Shaping a minibinder to Babesia glutaredoxin-1

A glycine in a helix has no side chain for a partner to grip, and a charged group on a protein surface is already well served by water. A binder for Babesia glutaredoxin-1 had to contend with both, at a site where a glycine-bearing helix and a neighbouring loop lay among lysines, arginines and acidic residues. The starting design was a helical minibinder of 87 residues. All structures and effects on binding described here came from calculation, not experiment.

Target sequence: METAEISAWINDHLAKSKVVVFSRSTCPYCVKASGILMGEAPSDVTIVDLDDNPNRPAIMEYFRETTGAATVPRVFIGGKFYGDCSKTVSTLQSGELRKALQNAGCHLK

Starting binder sequence: GEESFFRFLEFLAEEPGALSRALQNADREYEEMSEEEWEEHREFYREEIREYRRLARRNPNFSRFARRYLRMLEEALRKLERVMRRR

Predicted structure:
Amino acid sequence: METAEISAWINDHLAKSKVVVFSRSTCPYCVKASGILMGEAPSDVTIVDLDDNPNRPAIMEYFRETTGAATVPRVFIGGKFYGDCSKTVSTLQSGELRKALQNAGCHLK
Amino acid sequence: GEESFFRFLEFLAEEPGALSRALQNADREYEEMSEEEWEEHREFYREEIREYRRLARRNPNFSRFARRYLRMLEEALRKLERVMRRR
């Protein structure tokens, strides 16, 4: 799959939900980050499962180039890259996560 | 603060299948992982268990919810270690 096609696919997901988590179901960091985000704004979170996606190597290389790492989770809030699990946890603790979700227009629980 | 984790723990308690589904898929994924990836996941589970045991001791209000998450983590660690032993 070409880079332009990968970018379009990702941006389509980002346009549909205020919070998007690119994830692998067996990754415990993904489970934790997704659970945190679902706990805060359950109606605004989409989890995009890459497990059986044949384009996963290309998607992960795109993330390496655009976000700095070919790892999951890749968390996006308001269409912008937010961070990984560590960022999600630390900003949950500080209160910055709720502010970011609020600024993106999420309905907070 | 510690209160911020309540919504996370409450979500897991209301949706216990999220981690169970991850465990059901994990056997295939764990069997195909490198030993380095196994150790990374093992270390995550061990650190998480230590942290949430500590949290549950410090704050009784979290005890019930933290206990459910701890059981999920312990089950995941046992499953991973079973796969590691077969290799």
């Amino acid at each position: 799959m070409e880079t332009a096609e990968i970018s379009a696919w990702i941006n389509d997901h980002l346009a549909k939900s205020k919070v998007v988590v690119f994830s692998r179901s067996t990754c415990p960091y993904c489970v934790k980050a997704s659970g945190i985000l679902m706990g805060e704004a359950p109606s605004d979170v989409t989890i995009v499962d890459l497990d059986d996606n044949p384009n996963r190597p290309a998607i992960m290389e795109y993330f390496r180039e655009t976000t700095g790492a070919a790892t999951v989770p890749r968390v996006f809030i308001g269409g912008k890259f937010y961070g990984d699990c560590s960022k999600t946890v630390s900003t949950l603790q500080s209160g910055e996560l709720r502010k970011a979700l609020q600024n993106a227009g999420c309905h907070l629980k | 603060g510690e209160e911020s984790f309540f919504r996370f723990l409450e979500f897991l308690a209301e949706e216990p299948g999220a981690l169970s589904r991850a465990l059901q898929n994990a056997d295939r994924e764990y069997e195909e992982m490198s030993e380095e990836e196994w150790e990374e996941h093992r270390e995550f589970y061990r650190e998480e268990i230590r942290e949430y045991r500590r949290l549950a001791r410090r704050n009784p209000n979290f005890s019930r919810f933290a206990r459910r998450y701890l059981r999920m983590l312990e089950e995941a660690l046992r499953k991973l270690e079973r796969v590691m032993r077969r290799r």

Each trial changed the working design, meaning the highest-ranked binder up to that point, and was compared with it. Substitutions always refer to the binder.

Trial 1 made F44D, in the binder's third helix, which was predicted to impair binding severely. F44 had rested against the target's P28 and Y29, whereas the aspartate variant could not be placed reliably on the target. Proline and tyrosine rings offer broad, mostly nonpolar faces, and a short, charged side chain would probably cover them poorly.

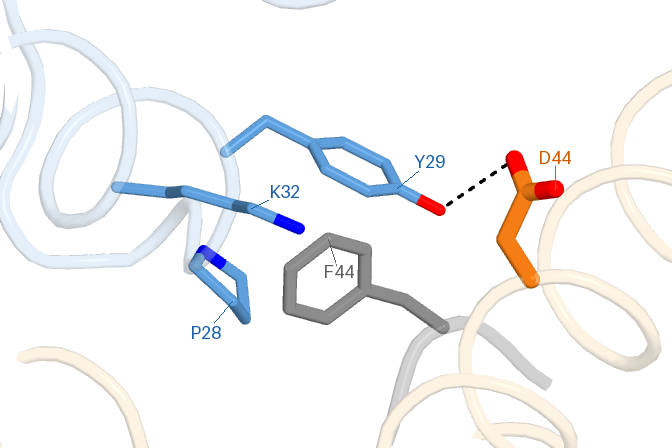
F44D near the target's P28, Y29 and K32, with the old side chain in gray, the new one in orange and target residues in blue. Only one of the repeated predictions is pictured each time, with dashes for its possible hydrogen bonds; the discussion ignores those that don't recur across predictions.

In trial 2, R7K in the first helix ranked far lower. R7 had lain against the target's G39, E40 and R98, forming a salt bridge with E40 despite the like charge of R98 nearby. With lysine, the model found no dependable complex. The charge was unchanged, so arginine's longer reach and flat, hydrogen-bonding tip may have been what mattered.

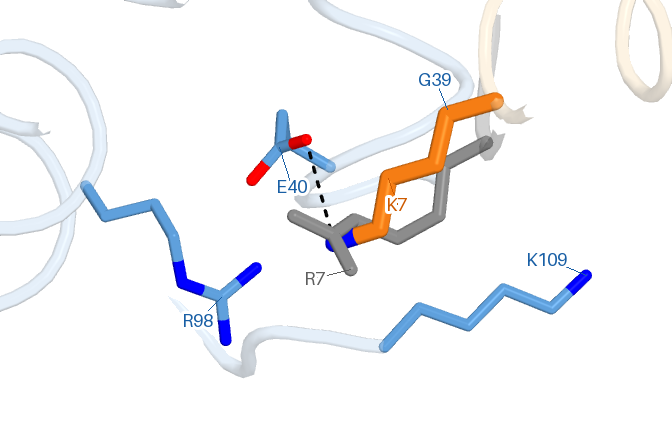
R7K with the target's G39, E40, R98 and K109.

Trial 3 tested F44Q, which was much less likely to bind, by the model. No convincing arrangement replaced the phenylalanine's contacts with the target's P28 and Y29. Glutamine is neutral and longer than aspartate, which suggested that charge alone did not explain the first result.

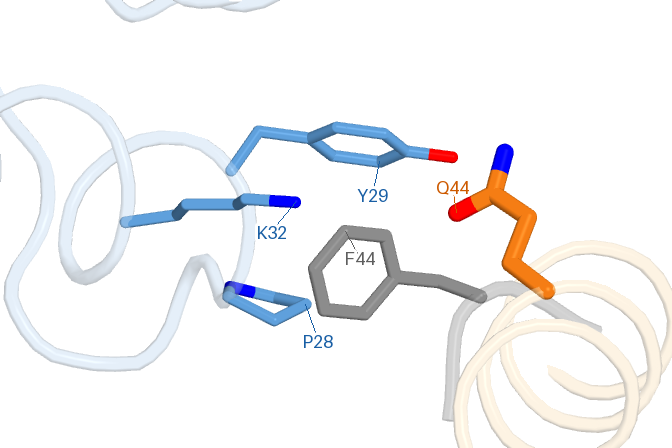
F44Q laid onto the earlier design's pose, beside the target's P28, Y29 and K32.

H41V, in trial 4, was predicted to diminish binding sharply. H41, a turn from F44 on the third helix, had touched the target's P28, and the variant's position was uncertain. Valine is short, branches close to the backbone and is not especially suited to helices, so it may have lost reach, local structure or both.

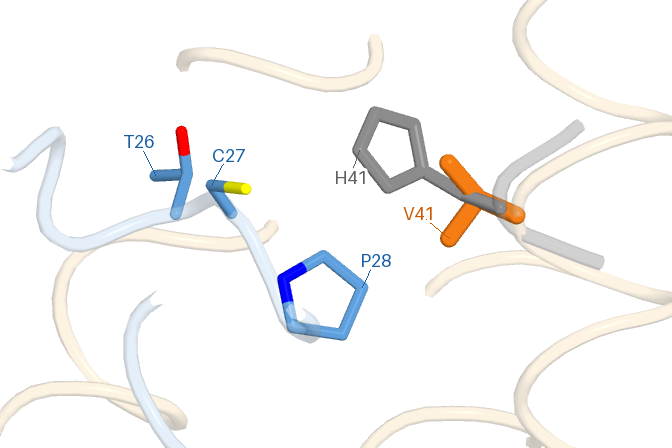
H41V next to the target's T26, C27 and P28.

Trial 5 introduced Y52D, farther along the third helix, and it ranked far below the working design. Y52 had only grazed the target's K32, yet the variant had no reliable placement. So faint a contact did not explain the loss, though the tyrosine may have supported the binder's own fold.

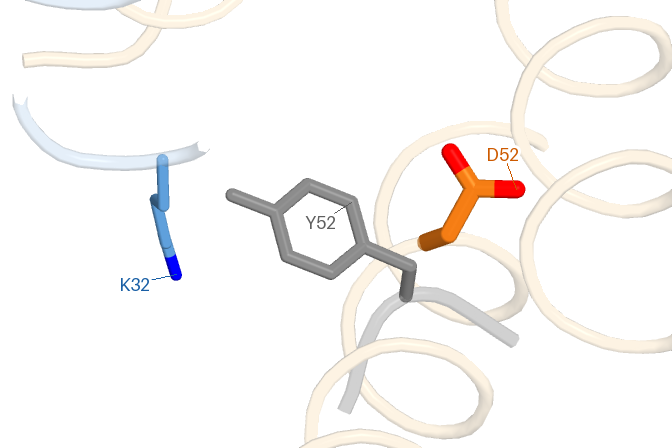
Y52D and the target's K32.

With F44M in trial 6, the model judged binding far less likely. Methionine kept the nonpolar character of the side chain that had covered the target's P28 and Y29, but no well-defined complex emerged. Hydrophobicity was apparently not enough, which pointed to the flat, rigid shape of the ring.

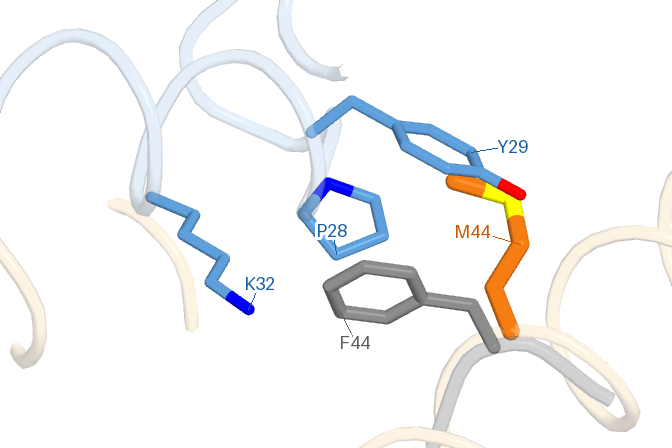
F44M superimposed on the earlier design's pose, with the target's P28, Y29 and K32.

Trial 7 made F8L in the first helix, a substitution predicted to impair binding greatly. F8 had stretched across the target's K32, G35 and I36, while the leucine variant docked without certainty. Leucine's shorter, forked side chain may have fitted this shallow surface poorly.

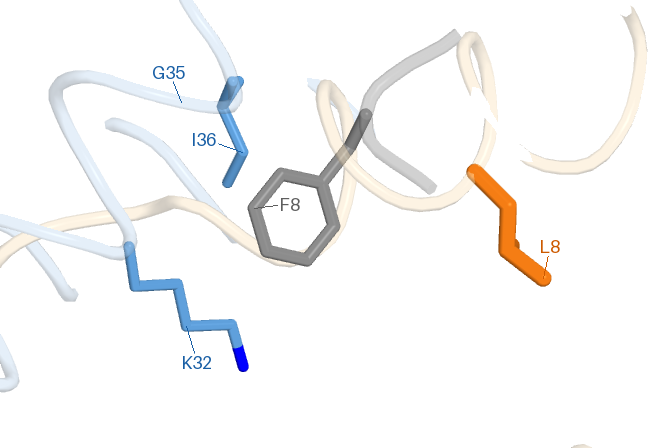
F8L laid onto the earlier design's pose, near the target's K32, G35 and I36.

In trial 8, F11A, one turn along, ranked much lower. F11 had covered the target's G35 and M38, and the alanine variant could not be positioned with confidence. A glycine leaves room for a large side chain to lie close to the backbone, room that a methyl group probably left empty.

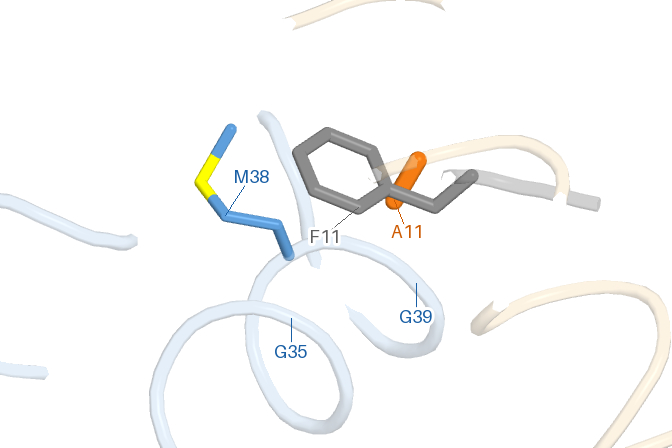
F11A with the target's G35, M38 and G39.

Trial 9 placed E29P in the second helix and was predicted to diminish binding heavily. E29 had formed a salt bridge with the target's R24 and touched T26, while sitting near the like-charged D51. No trustworthy complex was obtained with proline, which lacks a backbone amide hydrogen and may have distorted the helix.

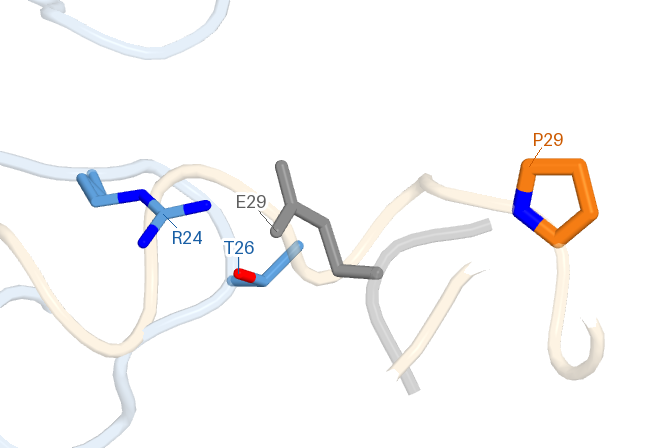
E29P superimposed on the earlier design's pose, beside the target's R24 and T26.

E29Q, in trial 10, ranked about level with the working design and was not adopted. Glutamine kept the contact with the target's T26 and exchanged the salt bridge to R24 for a hydrogen bond. Losing that attraction may have been offset by relief of the repulsion from D51. The charge thus seemed dispensable, which strengthened the case that proline had upset the backbone.

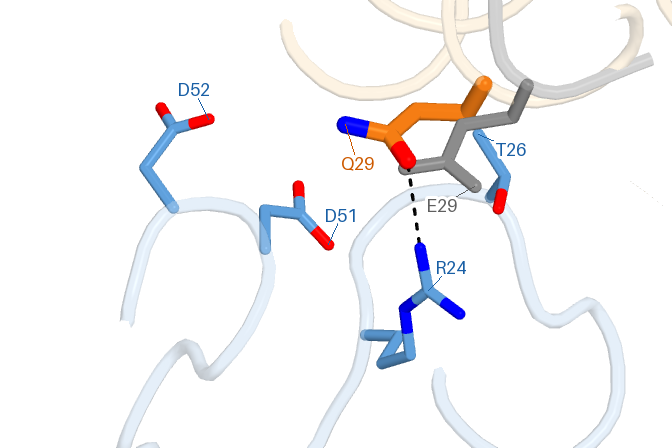
E29Q among the target's R24, T26, D51 and D52.

Trial 11 tried F44R, which made binding much less likely in the model. The phenylalanine's fit against the target's P28 and Y29 gave way to an uncertain complex. Arginine has a flat tip, but its flexibility and a positive charge near the target's K32 plausibly made it a poor stand-in for an aromatic ring.

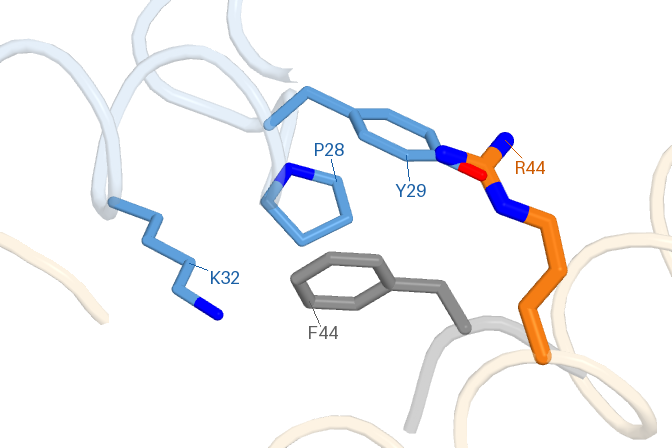
F44R laid onto the earlier design's pose, with the target's P28, Y29 and K32.

In trial 12, E40W in the binder's third helix was predicted to impair binding markedly. The binder's E40 had only brushed the target's Y29, and the tryptophan variant lacked a credible placement. A bulky ring might have crowded this edge of the interface, but the contacts did not establish a cause.

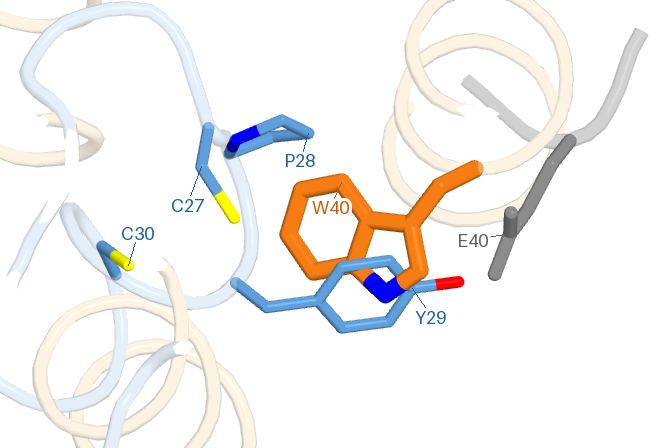
The binder's E40W superimposed on the earlier design's pose, near the target's C27, P28, Y29 and C30.

Trial 13 combined E29S with F44R and ranked far lower. E29 had engaged the target's R24 and T26, and F44 its P28 and Y29, but the double variant could not be docked reliably. Because F44R alone had already caused a large drop, the trial said little about serine.

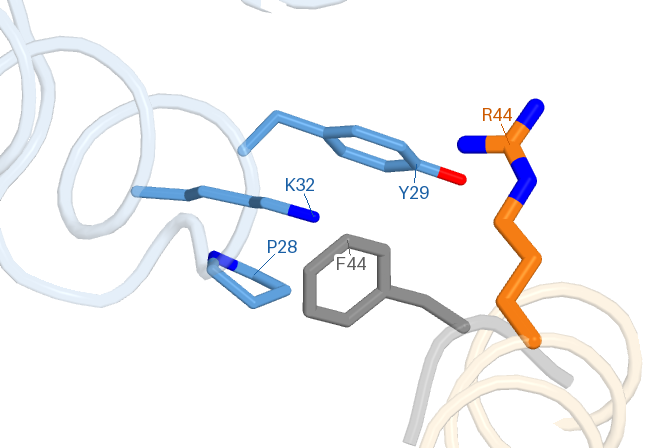
F44R from the paired substitutions, laid onto the earlier design's pose beside the target's P28, Y29 and K32.

F11L, in trial 14, left the binder far less likely to bind, by the model. No settled complex was found once the ring over the target's G35 and M38 was gone. Leucine retained much more bulk than alanine, so the two results together suggested a need for a broad, flat face.

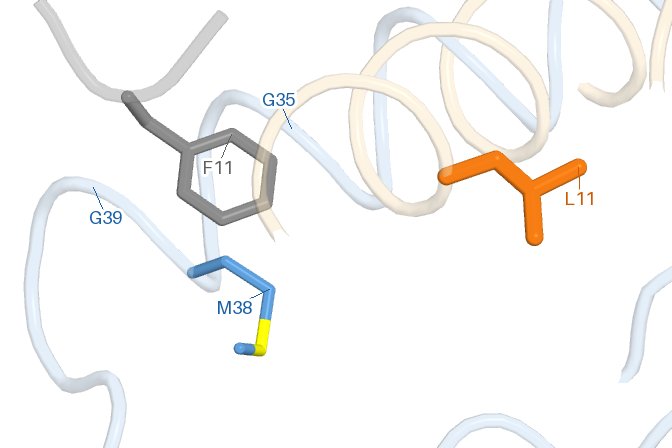
F11L superimposed on the earlier design's pose, with the target's G35, M38 and G39.

Trial 15 made L12F in the first helix, which was predicted to improve binding. L12 had made no consistent contact with the target, whereas F12 reached V31 and G35. The larger ring appeared to extend the nonpolar patch formed by the binder's F8 and F11. This variant became the working design.

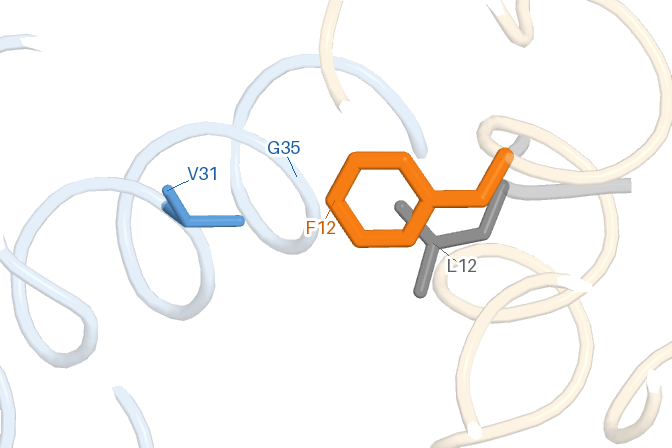
L12F beside the target's V31 and G35.

Trial 16 paired E14Q with E48A and was predicted to diminish binding greatly. In the first helix, E14 had formed a salt bridge with the target's K109, and in the third, E48 had lain along the target's K32 and paired with its charge. The variant had no dependable placement. Losing these attractions was a plausible cause, but neither substitution was tested alone, and the working design kept both glutamates.

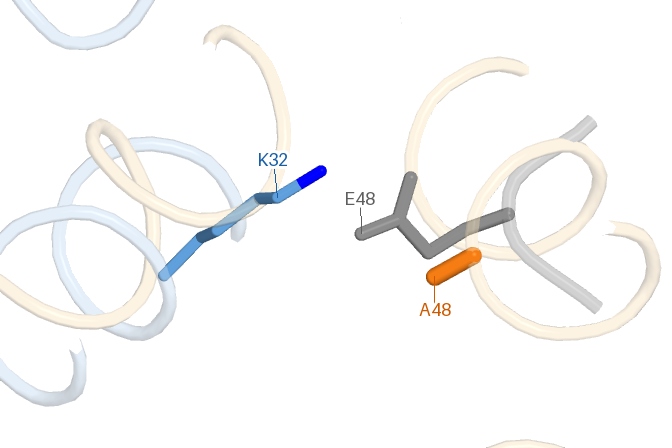
E48A laid onto the earlier design's pose, next to the target's K32.

In trial 17, M72Y in the fourth helix was predicted to boost binding strongly. M72 had scarcely reached the target's V31, while Y72 settled against it. A rigid ring probably covered the valine more fully than the flexible methionine had, adding to the contact made by the binder's F12. M72Y joined L12F in the working design.

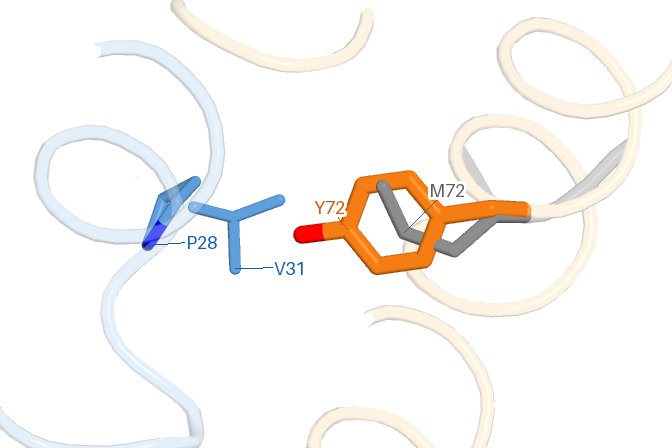
M72Y with the target's P28 and V31.

Trial 18 tested F44Y, which left predicted binding essentially unchanged. Tyrosine preserved the contacts with the target's P28 and Y29, and the binder's Y52 gained a hydrogen bond to the target's K32 without an evident net benefit. Tolerance of tyrosine supported the inference that position 44 needed an aromatic ring. The working design kept F44.

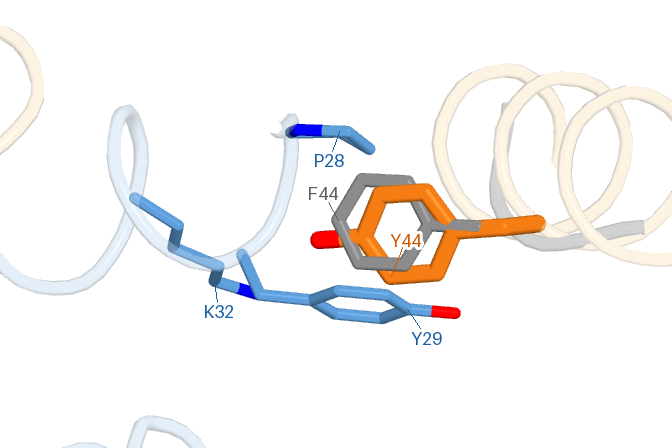
F44Y near the target's P28, Y29 and K32.

Trial 19 brought together F8M and H41Y, and the pair ranked higher. M8 kept the contacts with the target's G35 and I36 but lost the one with K32. Y41 spread across the target's C27, P28 and Y29, where histidine had reached only P28. Elsewhere, the binder's A22 gained a backbone hydrogen bond to the target's T26, the binder's Y30 met that same threonine, and F44 came against the target's K32. Tyrosine may have supplied coverage that valine could not, and unbranched methionine may have adapted where leucine could not, but neither could be credited separately. Both were carried forward.

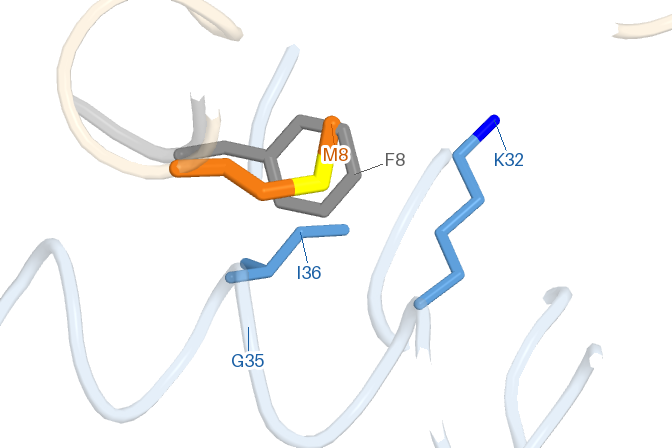
F8M with the target's K32, G35 and I36.

The best design overall carried F8M, L12F, H41Y and M72Y. It ranked far above the starting design, and its interface was modelled with confidence.

Final binder sequence: GEESFFRMLEFFAEEPGALSRALQNADREYEEMSEEEWEEYREFYREEIREYRRLARRNPNFSRFARRYLRYLEEALRKLERVMRRR

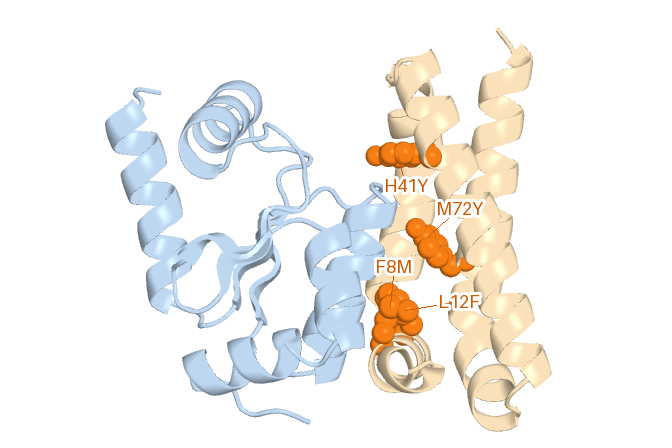
The final complex, with the target in pale blue, the binder in pale orange and the side chains that differ from the start as orange spheres.

For this target, the predictions favored broad rings over its exposed nonpolar surfaces. Binder position 44 needed phenylalanine or tyrosine against the target's P28 and Y29, and position 11 did best with phenylalanine over G35 and M38. Phenylalanine at 12 and tyrosine at 72 added coverage of the target's V31. Methionine at 8 and tyrosine at 41 were favored as a pair.

Around these contacts, the predictions favored arginine at binder position 7 opposite the target's E40, and keeping the glutamates at 14 and 48, tested only together, opposite its K109 and K32. Position 29 accepted glutamate or glutamine beside the target's R24. The changes to avoid were non-aromatic residues at 11 or 44, lysine at 7, leucine at 8, proline at 29 and valine at 41. Tryptophan at 40 and aspartate at 52 were also strongly disfavored, so a residue with little target contact was not necessarily free to change.